Reshaping a minibinder against cyclic pyranopterin monophosphate synthase

A glycine, offering backbone where its neighbours offer side chains, sits on a helix of cyclic pyranopterin monophosphate synthase, an enzyme of molybdenum cofactor biosynthesis. That helix was the centre of the site addressed by a 65-residue minibinder. Every structure and every effect on binding described here was computed, and none was measured.

Target sequence: MVDEFTHLDNQGKARMVEINQKPDTSRRAVARGSIYMKANTLQKVKTNEMEKGDVLGVARVAAIMGTKRTGDLIPMCHPLMLTGIEVNFNFDEENCKIDIEVIVKTTGKTGVEMEALTGVSLAALTIYDMCKSIDKTMKIEHIRLAKKSGGQSGEIENE

Starting binder: QEDDEDFTEETFDELVEELGIDYDPDDPDQDPVDRAVARELMRLMQRYANNPERRRTALRILRNL

Co-folded model of the target and the binder:
């Protein structure tokens, strides 16, 4: 029955059939990025000694809100119903950076790459904002999609 | 009339509303993202229960999201 809508007819129905046949699937995206800072700044974030309080706690909220608000922030993205989100931070004292990872899941017809990327971006900007009074040298770098899975593209990994 | 207690039930409810999240801990169909935000907000506010200046600063930042 659904196959009756998969064939081309005389008016470009193939494009509509392609959309109608895209199944809901479990989809997952992992984005990563880094914020570089002075060793002194990093230590204060790590030991929770910043005057503005828990930098990573606030950044985690900002990241989660960023994934929720991606449809409002990125003009070509529609709002999605997300089924899961995870935000991870790792201190890399040797390279004087905080690594940020946002993992987003949904069930639906579209991927969540932009949600994950937006989450990382807002976490990094929040860390920057809370630390900028004591560190004017910080740089946000390497925001990228690290993994995606689900959908018609299957699984992709980028480090 | 009110003291400067930044984390109260009223302050939490106001922030939840300002952020546009719909949190109902008794709803089994609760949006997982809204639950995650609410849980992290509660954790943050409890962490600074005895430090009103840090709590006020965190709330200001969060309200501007």
């Amino acid at each position: 029955m659904v196959d009756e809508f998969t064939h081309l007819d005389n008016q470009g129905k193939a494009r509509m059939v392609e959309i109608n046949q895209k199944p809901d699937t479990s989809r997952r995206a992992v984005a990563r990025g880094s914020i570089y800072m002075k060793a002194n700044t990093l230590q204060k974030v790590k030991t929770n000694e910043m005057e503005k309080g828990d930098v990573l706690g606030v950044a985690r909220v900002a990241a989660i809100m960023g994934t929720k608000r991606t449809g409002d922030l990125i003009p070509m993205c529609h709002p999605l119903m997300l089924t899961g989100i995870e935000v991870n931070f790792n201190f890399d004292e040797e390279n004087c950076k905080i690594d940020i990872e946002v993992i987003v899941k949904t069930t639906g017809k579209t991927g969540v790459e932009m949600e994950a990327l937006t989450g990382v971006s807002l976490a990094a900007l929040t860390i920057y904002d809370m630390c900028k009074s004591i560190d004017k040298t910080m740089k946000i770098e390497h925001i990228r999609l690290a993994k995606k899975s689900g959908g018609q593209s299957g699984e992709i990994e980028n480090e | 009339q009110e003291d400067d207690e930044d984390f109260t039930e009223e302050t939490f409810d106001e922030l939840v509303e300002e952020l546009g999240i719909d949190y109902d801990p008794d709803d089994p169909d609760q949006d997982p993202v809204d639950r995650a935000v609410a849980r992290e907000l509660m954790r943050l506010m409890q962490r600074y229960a005895n430090n009103p200046e840090r709590r006020r600063t965190a709330l200001r930042i969060l309200r501007n999201l």

The glycine was target G57, followed along its helix by the nonpolar V58, V61, A62, I64 and M65 and the basic R60, K68 and R69. A target loop running through N48 to D54 bordered one end of the site, and L82 to I85 bordered the other. The binder laid its second and third helices across this surface, with a small contribution from the first. Substitutions always refer to the binder, and each variant was built on the current lead, at first the starting design, and compared with it.

The first variant, G20→E/L41→W, was predicted to reduce affinity. Binder G20 had only grazed target K68, while L41, on the second helix, had rested against target V61. The variant had no reliable bound pose. Tryptophan may have been too bulky for that spot, but the two substitutions were not separated, and both were dropped.

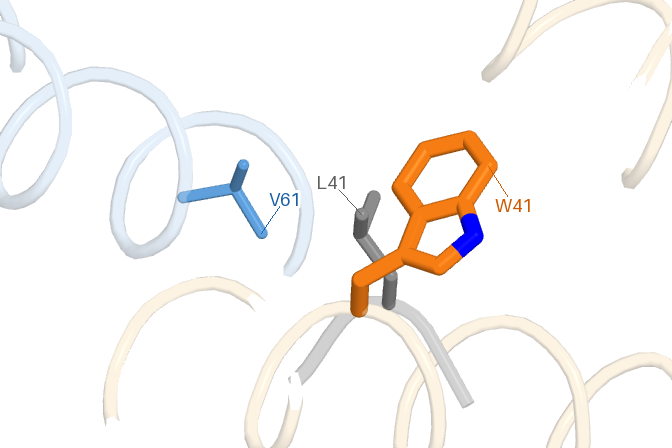
L41→W beside target V61, with the old side chain in gray, the new one in orange and target residues in blue. Only one of the repeated predictions is pictured each time, with dashes for its possible hydrogen bonds; the description keeps to bonds found in a majority of the models.

With E40→K, engagement of the target was expected to be impaired. Binder E40, also on the second helix, had lain against target R60, and with lysine there the complex could not be modelled with confidence. A positive charge facing an arginine was the likely cause.

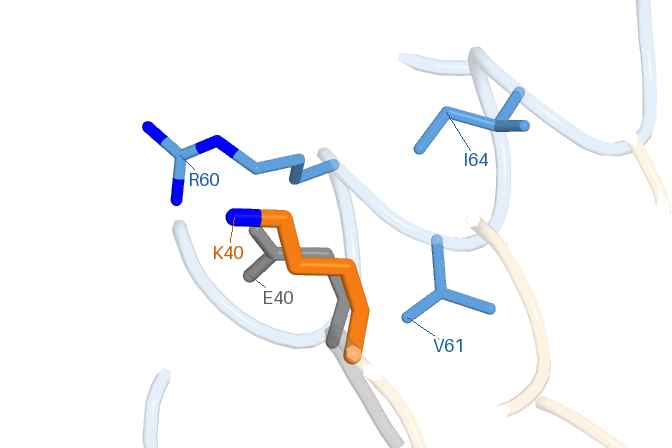
E40→K with target R60, V61 and I64.

The predicted grip of R54→K was about as tight as before. From the third helix, binder R54 had hydrogen-bonded to the backbone of target N48 and M50 and touched target G53. Lysine kept only the G53 contact, while binder L19 gained a backbone hydrogen bond to target R69. The arginine's bonds thus seemed dispensable, but the lead was unchanged.

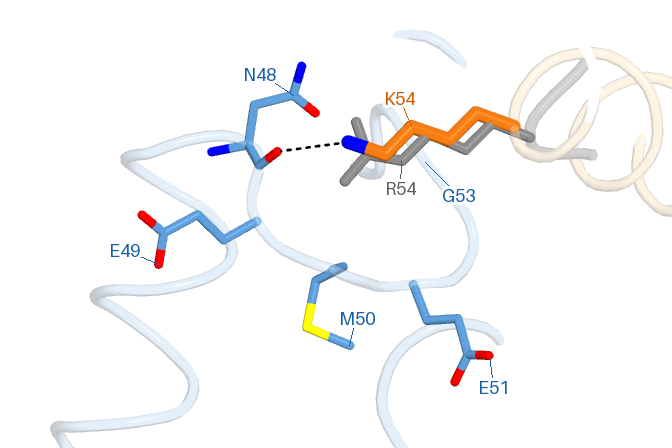
R54→K near the target stretch from N48 to G53.

D34→Q/L44→Y was computed to fall below the current lead. On the second helix, binder D34 had formed a salt bridge with target K68, and L44 had covered target D54, G57 and V58. No dependable pose remained. Losing the charge pair or forcing a ring against the target helix could each have been responsible.

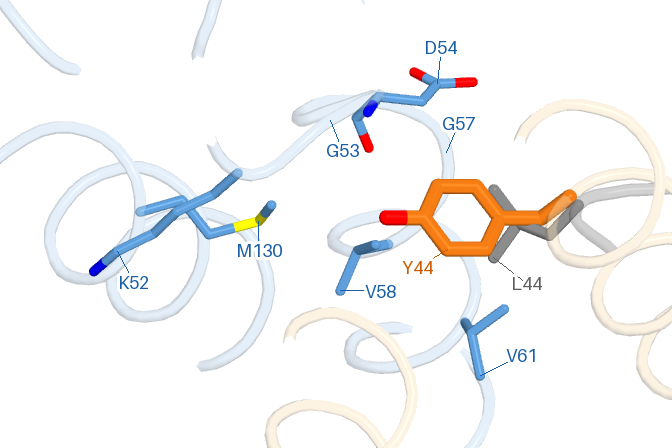
L44→Y, laid onto the earlier design's pose, with target D54, G57, V58 and their neighbours.

I21→N/T57→W/L62→V was predicted to lower affinity. Binder I21, in a loop, had leaned on target M65 and K68. In the third helix, T57 had met target K52, and L62 had met target V58 and V61. The variant could not be placed confidently, so the effects of a more polar, a larger and a shorter side chain could not be told apart.

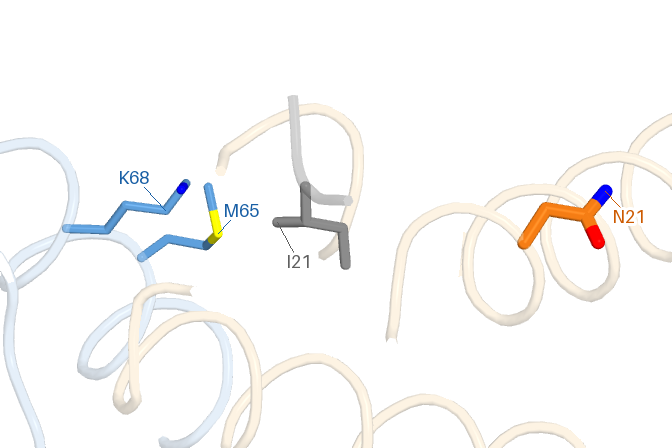
I21→N, laid onto the earlier design's pose, with target M65 and K68.

On taking L19→F/L41→E/L65→F, the binder was expected to engage the target less well. Its three leucines had touched target M65, V61 and A62 respectively, and L65 had also made a backbone hydrogen bond to target R69. Again there was no trustworthy pose. A carboxylate against valine would be costly, although either new ring might also have fitted poorly.

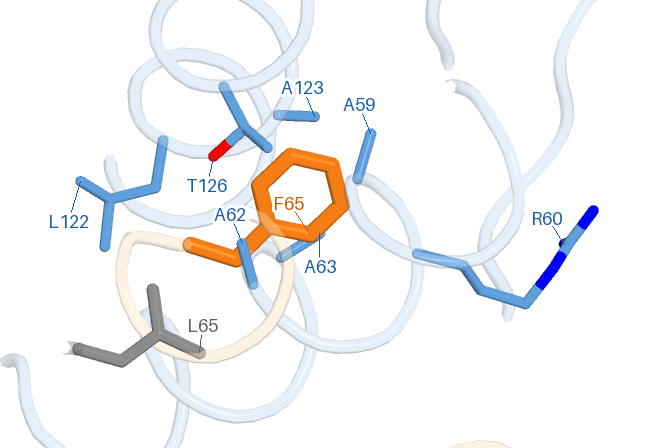
L65→F, laid onto the earlier design's pose, with target residues including A59, A62, L122 and T126.

D13→G/V33→I/T57→L left the modelled grip about where it had been. Binder position 13, in the first helix, had no lasting target contact in either form. On the second helix, I33 kept valine's contacts with target K68 and L82 and reached on to G84 and I85. However, L57 lost touch with target K52, and binder R47 lost its salt bridge to target D54. Gains and losses may have cancelled, and none of the substitutions was retained.

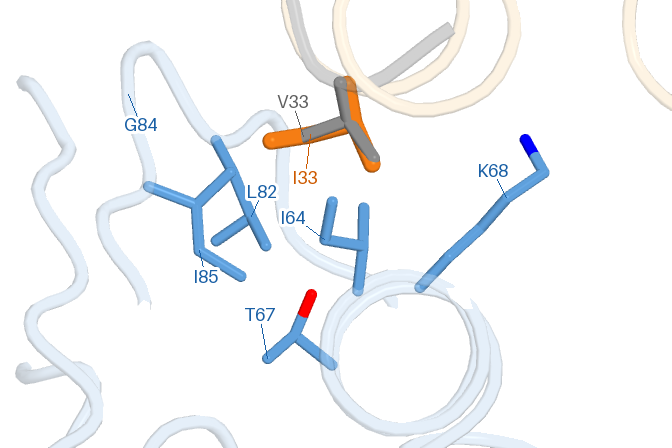
V33→I with target K68, L82, G84 and I85.

The prediction for E40→K/L44→I/L65→I placed it below the current lead. The original residues had faced target R60, the patch around target G57, and target A62 and R69, and the variant gave no credible pose. Since E40→K had done the same alone, this said little about either isoleucine.

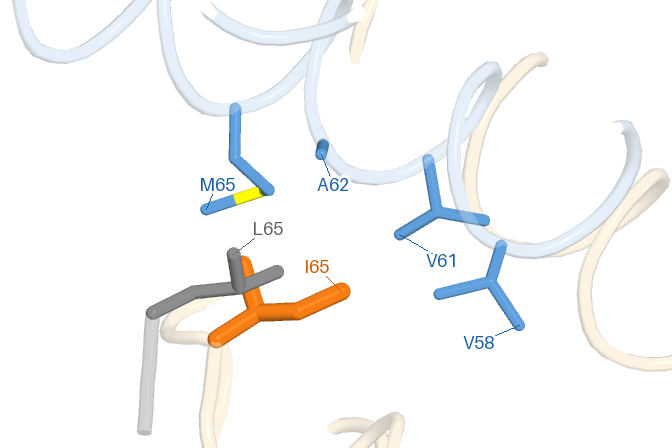
L65→I with target V58, V61, A62 and M65.

G20→D was predicted to be neutral for affinity. Aspartate in this binder loop brushed target K68 as lightly as glycine had, without forming a salt bridge. Proximity to an opposite charge was evidently not enough, and glycine stayed.

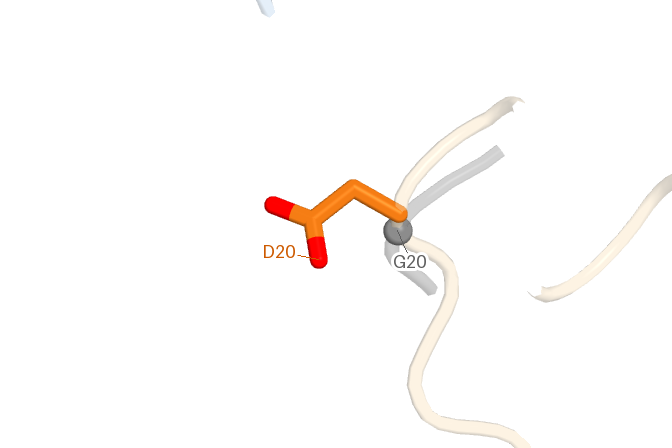
G20→D, with no target residue close enough to be drawn.

With R47→M/R54→Q, engagement was expected to be preserved. Binder M47, on the second helix, still lay against target D54 but could not form arginine's salt bridge. Binder Q54 kept the hydrogen bond to the backbone of target M50 and gave up N48 and G53. Neither arginine appeared essential in this setting, though the variant did not replace the lead.

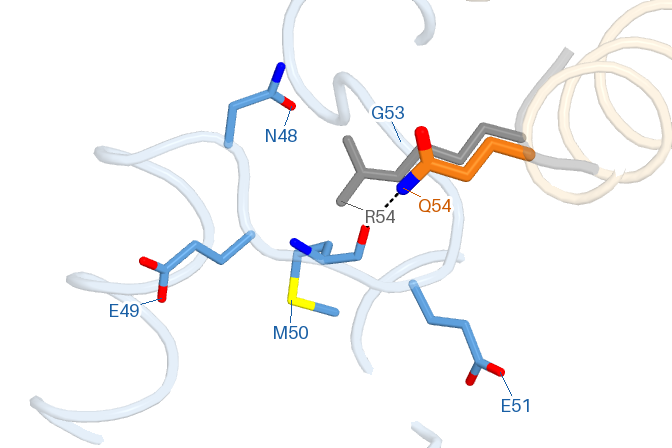
R54→Q beside target N48, M50 and G53.

The predicted grip of A58→Q was tighter than before. Binder A58, on the third helix, had scarcely reached target V58, whereas glutamine hydrogen-bonded to the backbone of target D54. Binder L65 also picked up target V61, while the contacts of binder I21 with target K68, R54 with G53 and L62 with V61 lapsed. A neutral amide long enough to reach the loop backbone probably explained the gain. This variant became the current lead.

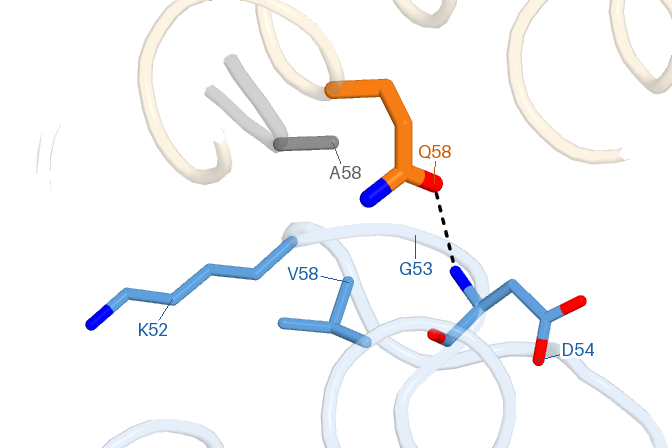
A58→Q with target K52, G53, D54 and V58.

V33→I/R54→M was computed to stand far above the current lead. Binder I33 again extended to target G84 and I85. Binder M54 traded arginine's hydrogen bond to target M50 for packing against G53, and the nearby Q58 moved its hydrogen bond from the backbone of target D54 to that of K52. Methionine may have suited the flat surface of a glycine, but neither substitution was tested alone, and I33 had earlier been part of a neutral variant. Both were carried forward.

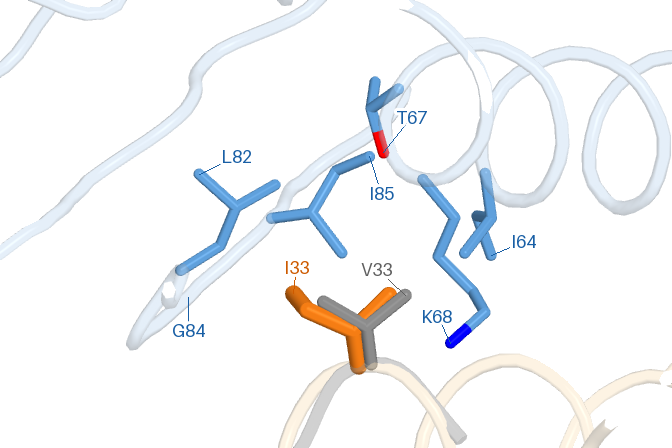
V33→I with target I64, K68, L82, G84 and I85.

V16→L/V37→A/L44→I was predicted to enhance affinity. Binder position 16, in the first helix, stayed off the interface. On the second helix, A37 only skimmed target I64, where valine had met both I64 and M65, and I44 kept target G57 but released D54. Binder Q58 now bonded to the backbone of both target K52 and D54. The reduced packing did not explain the gain, although trimming these side chains may have let the helices settle differently. All three substitutions entered the lead.

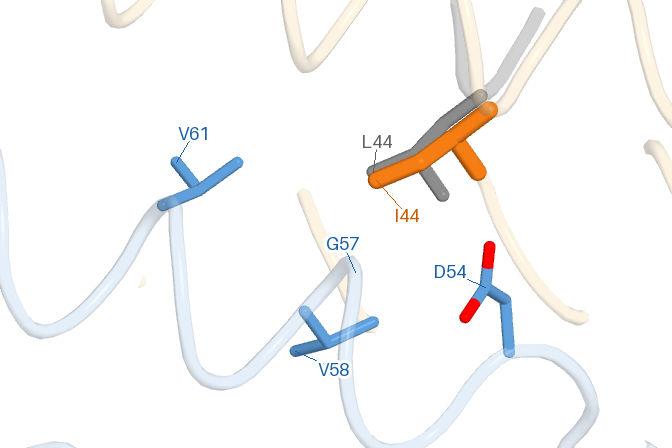
L44→I with target D54, G57, V58 and V61.

With Q58→R, engagement was expected to be severely impaired. Binder Q58 had bonded to the backbone of target K52 and D54 and lain against G53, but arginine made no lasting contact. The salt bridge from binder R43 to target D54 also disappeared, as did the contact of binder R47 with target N48. Arginine can donate hydrogen bonds too, so its length or charge was presumably the problem. Glutamine stayed.

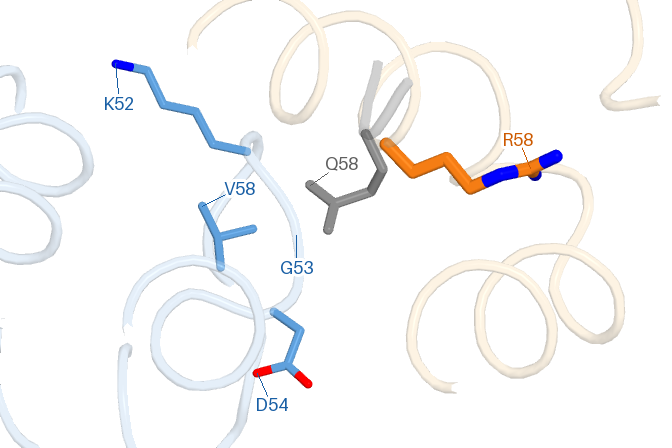
Q58→R with target K52, G53, D54 and V58.

The modelled grip of F7→R/T11→F/L15→T was looser than before. None of these binder positions, in the first helix and the loop preceding it, held a steady target contact before or after. Small shifts elsewhere, including binder I61 leaving target V58, offered no clear explanation. Replacing two hydrophobic residues may have disturbed the binder's own fold.

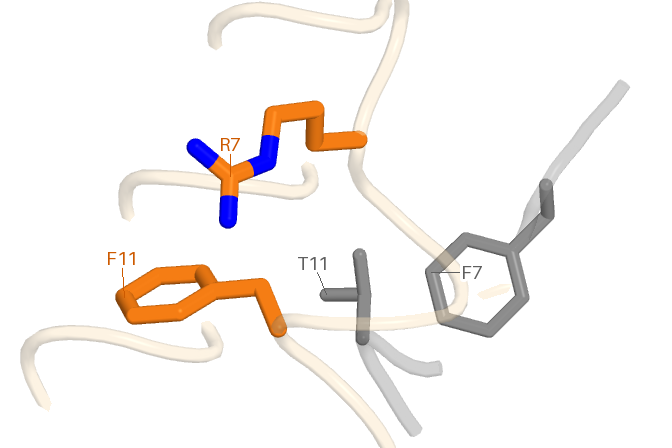
F7→R and T11→F, with the old binder laid onto the new pose and no target residue close enough to be drawn.

P32→R/E40→D was computed to rank below the current lead. Binder R32, on the second helix, kept proline's contact with target T83 and added a hydrogen bond to its backbone. Binder E40 had by now formed a salt bridge with target R60 and touched V61, and the shorter aspartate lost both interactions while still lying against R60. Binder R43, R47 and Y48 also lost contacts with the target loop. Insufficient reach at position 40 was a plausible cause, though the loss of proline could have contributed.

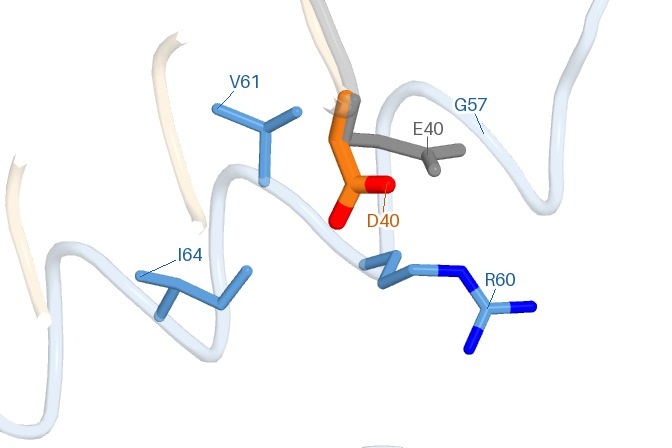
E40→D with target G57, R60, V61 and I64.

I61→V was predicted to leave affinity essentially unchanged. On the binder's third helix, valine touched the same target residues as isoleucine, namely K52, V58 and M130. The extra carbon appeared to matter little, and the lead kept I61.

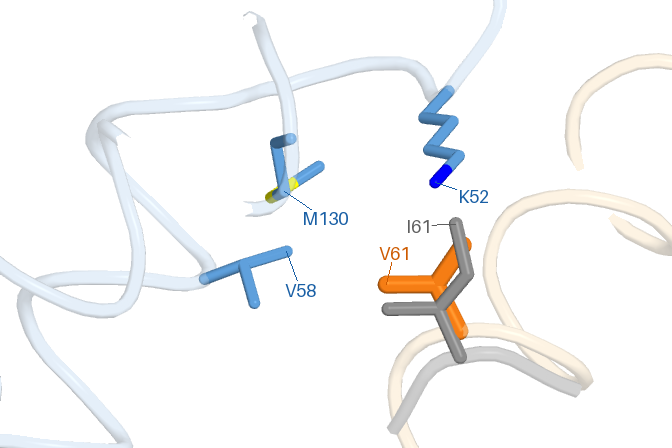
I61→V with target K52, V58 and M130.

With D24→S/D29→N, engagement was expected to hold steady. Neither binder loop position had a persistent target contact in either form, and the only change at the interface was that binder R47 left target N48. These two negative charges seemed to contribute little, and the lead stood.

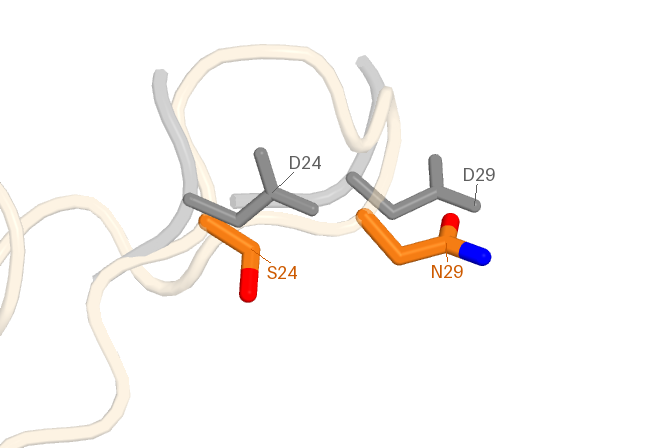
D24→S and D29→N, with no target residue close enough to be drawn.

The best design overall therefore carried V16→L/V33→I/V37→A/L44→I/R54→M/A58→Q. It was predicted to bind far better than the starting design, with a confidently modelled interface.

Final binder: QEDDEDFTEETFDELLEELGIDYDPDDPDQDPIDRAAARELMRIMQRYANNPEMRRTQLRILRNL

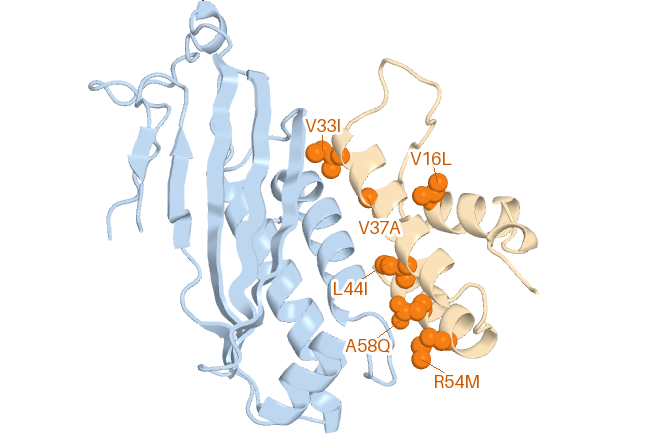
The whole final complex, with the target in pale blue, the binder in pale orange and side chains that differ from the start as orange spheres.

For this target, the predictions favored a middle of moderately sized aliphatic side chains: binder I44 over target G57, L41 on target V61, I61 and L62 around target V58, and L19 and L65 by target M65. Valine served equally well at position 61, and alanine was accommodated at 37. Variants with aromatic residues at binder positions 19, 41, 44 or 65 fared worse, though always alongside other substitutions.

Around that middle, the predictions favored acidic partners for the target's basic residues, with binder E40 reaching target R60, and D31 and D34 pairing with target K68. The clearest single preference was for glutamine at binder position 58, bonding to the backbone of target K52 and D54. The largest step came from binder M54 against target G53 together with I33 against target L82, G84 and I85. Binder R43, R47 and Y48 completed the hold on the target loop, although the charge at 47 appeared replaceable.

The predictions argued most directly against lysine at binder position 40 and arginine at 58. Less directly, they discouraged shortening E40, putting a charge against target V61, and replacing hydrophobic binder residues merely because they did not touch the target.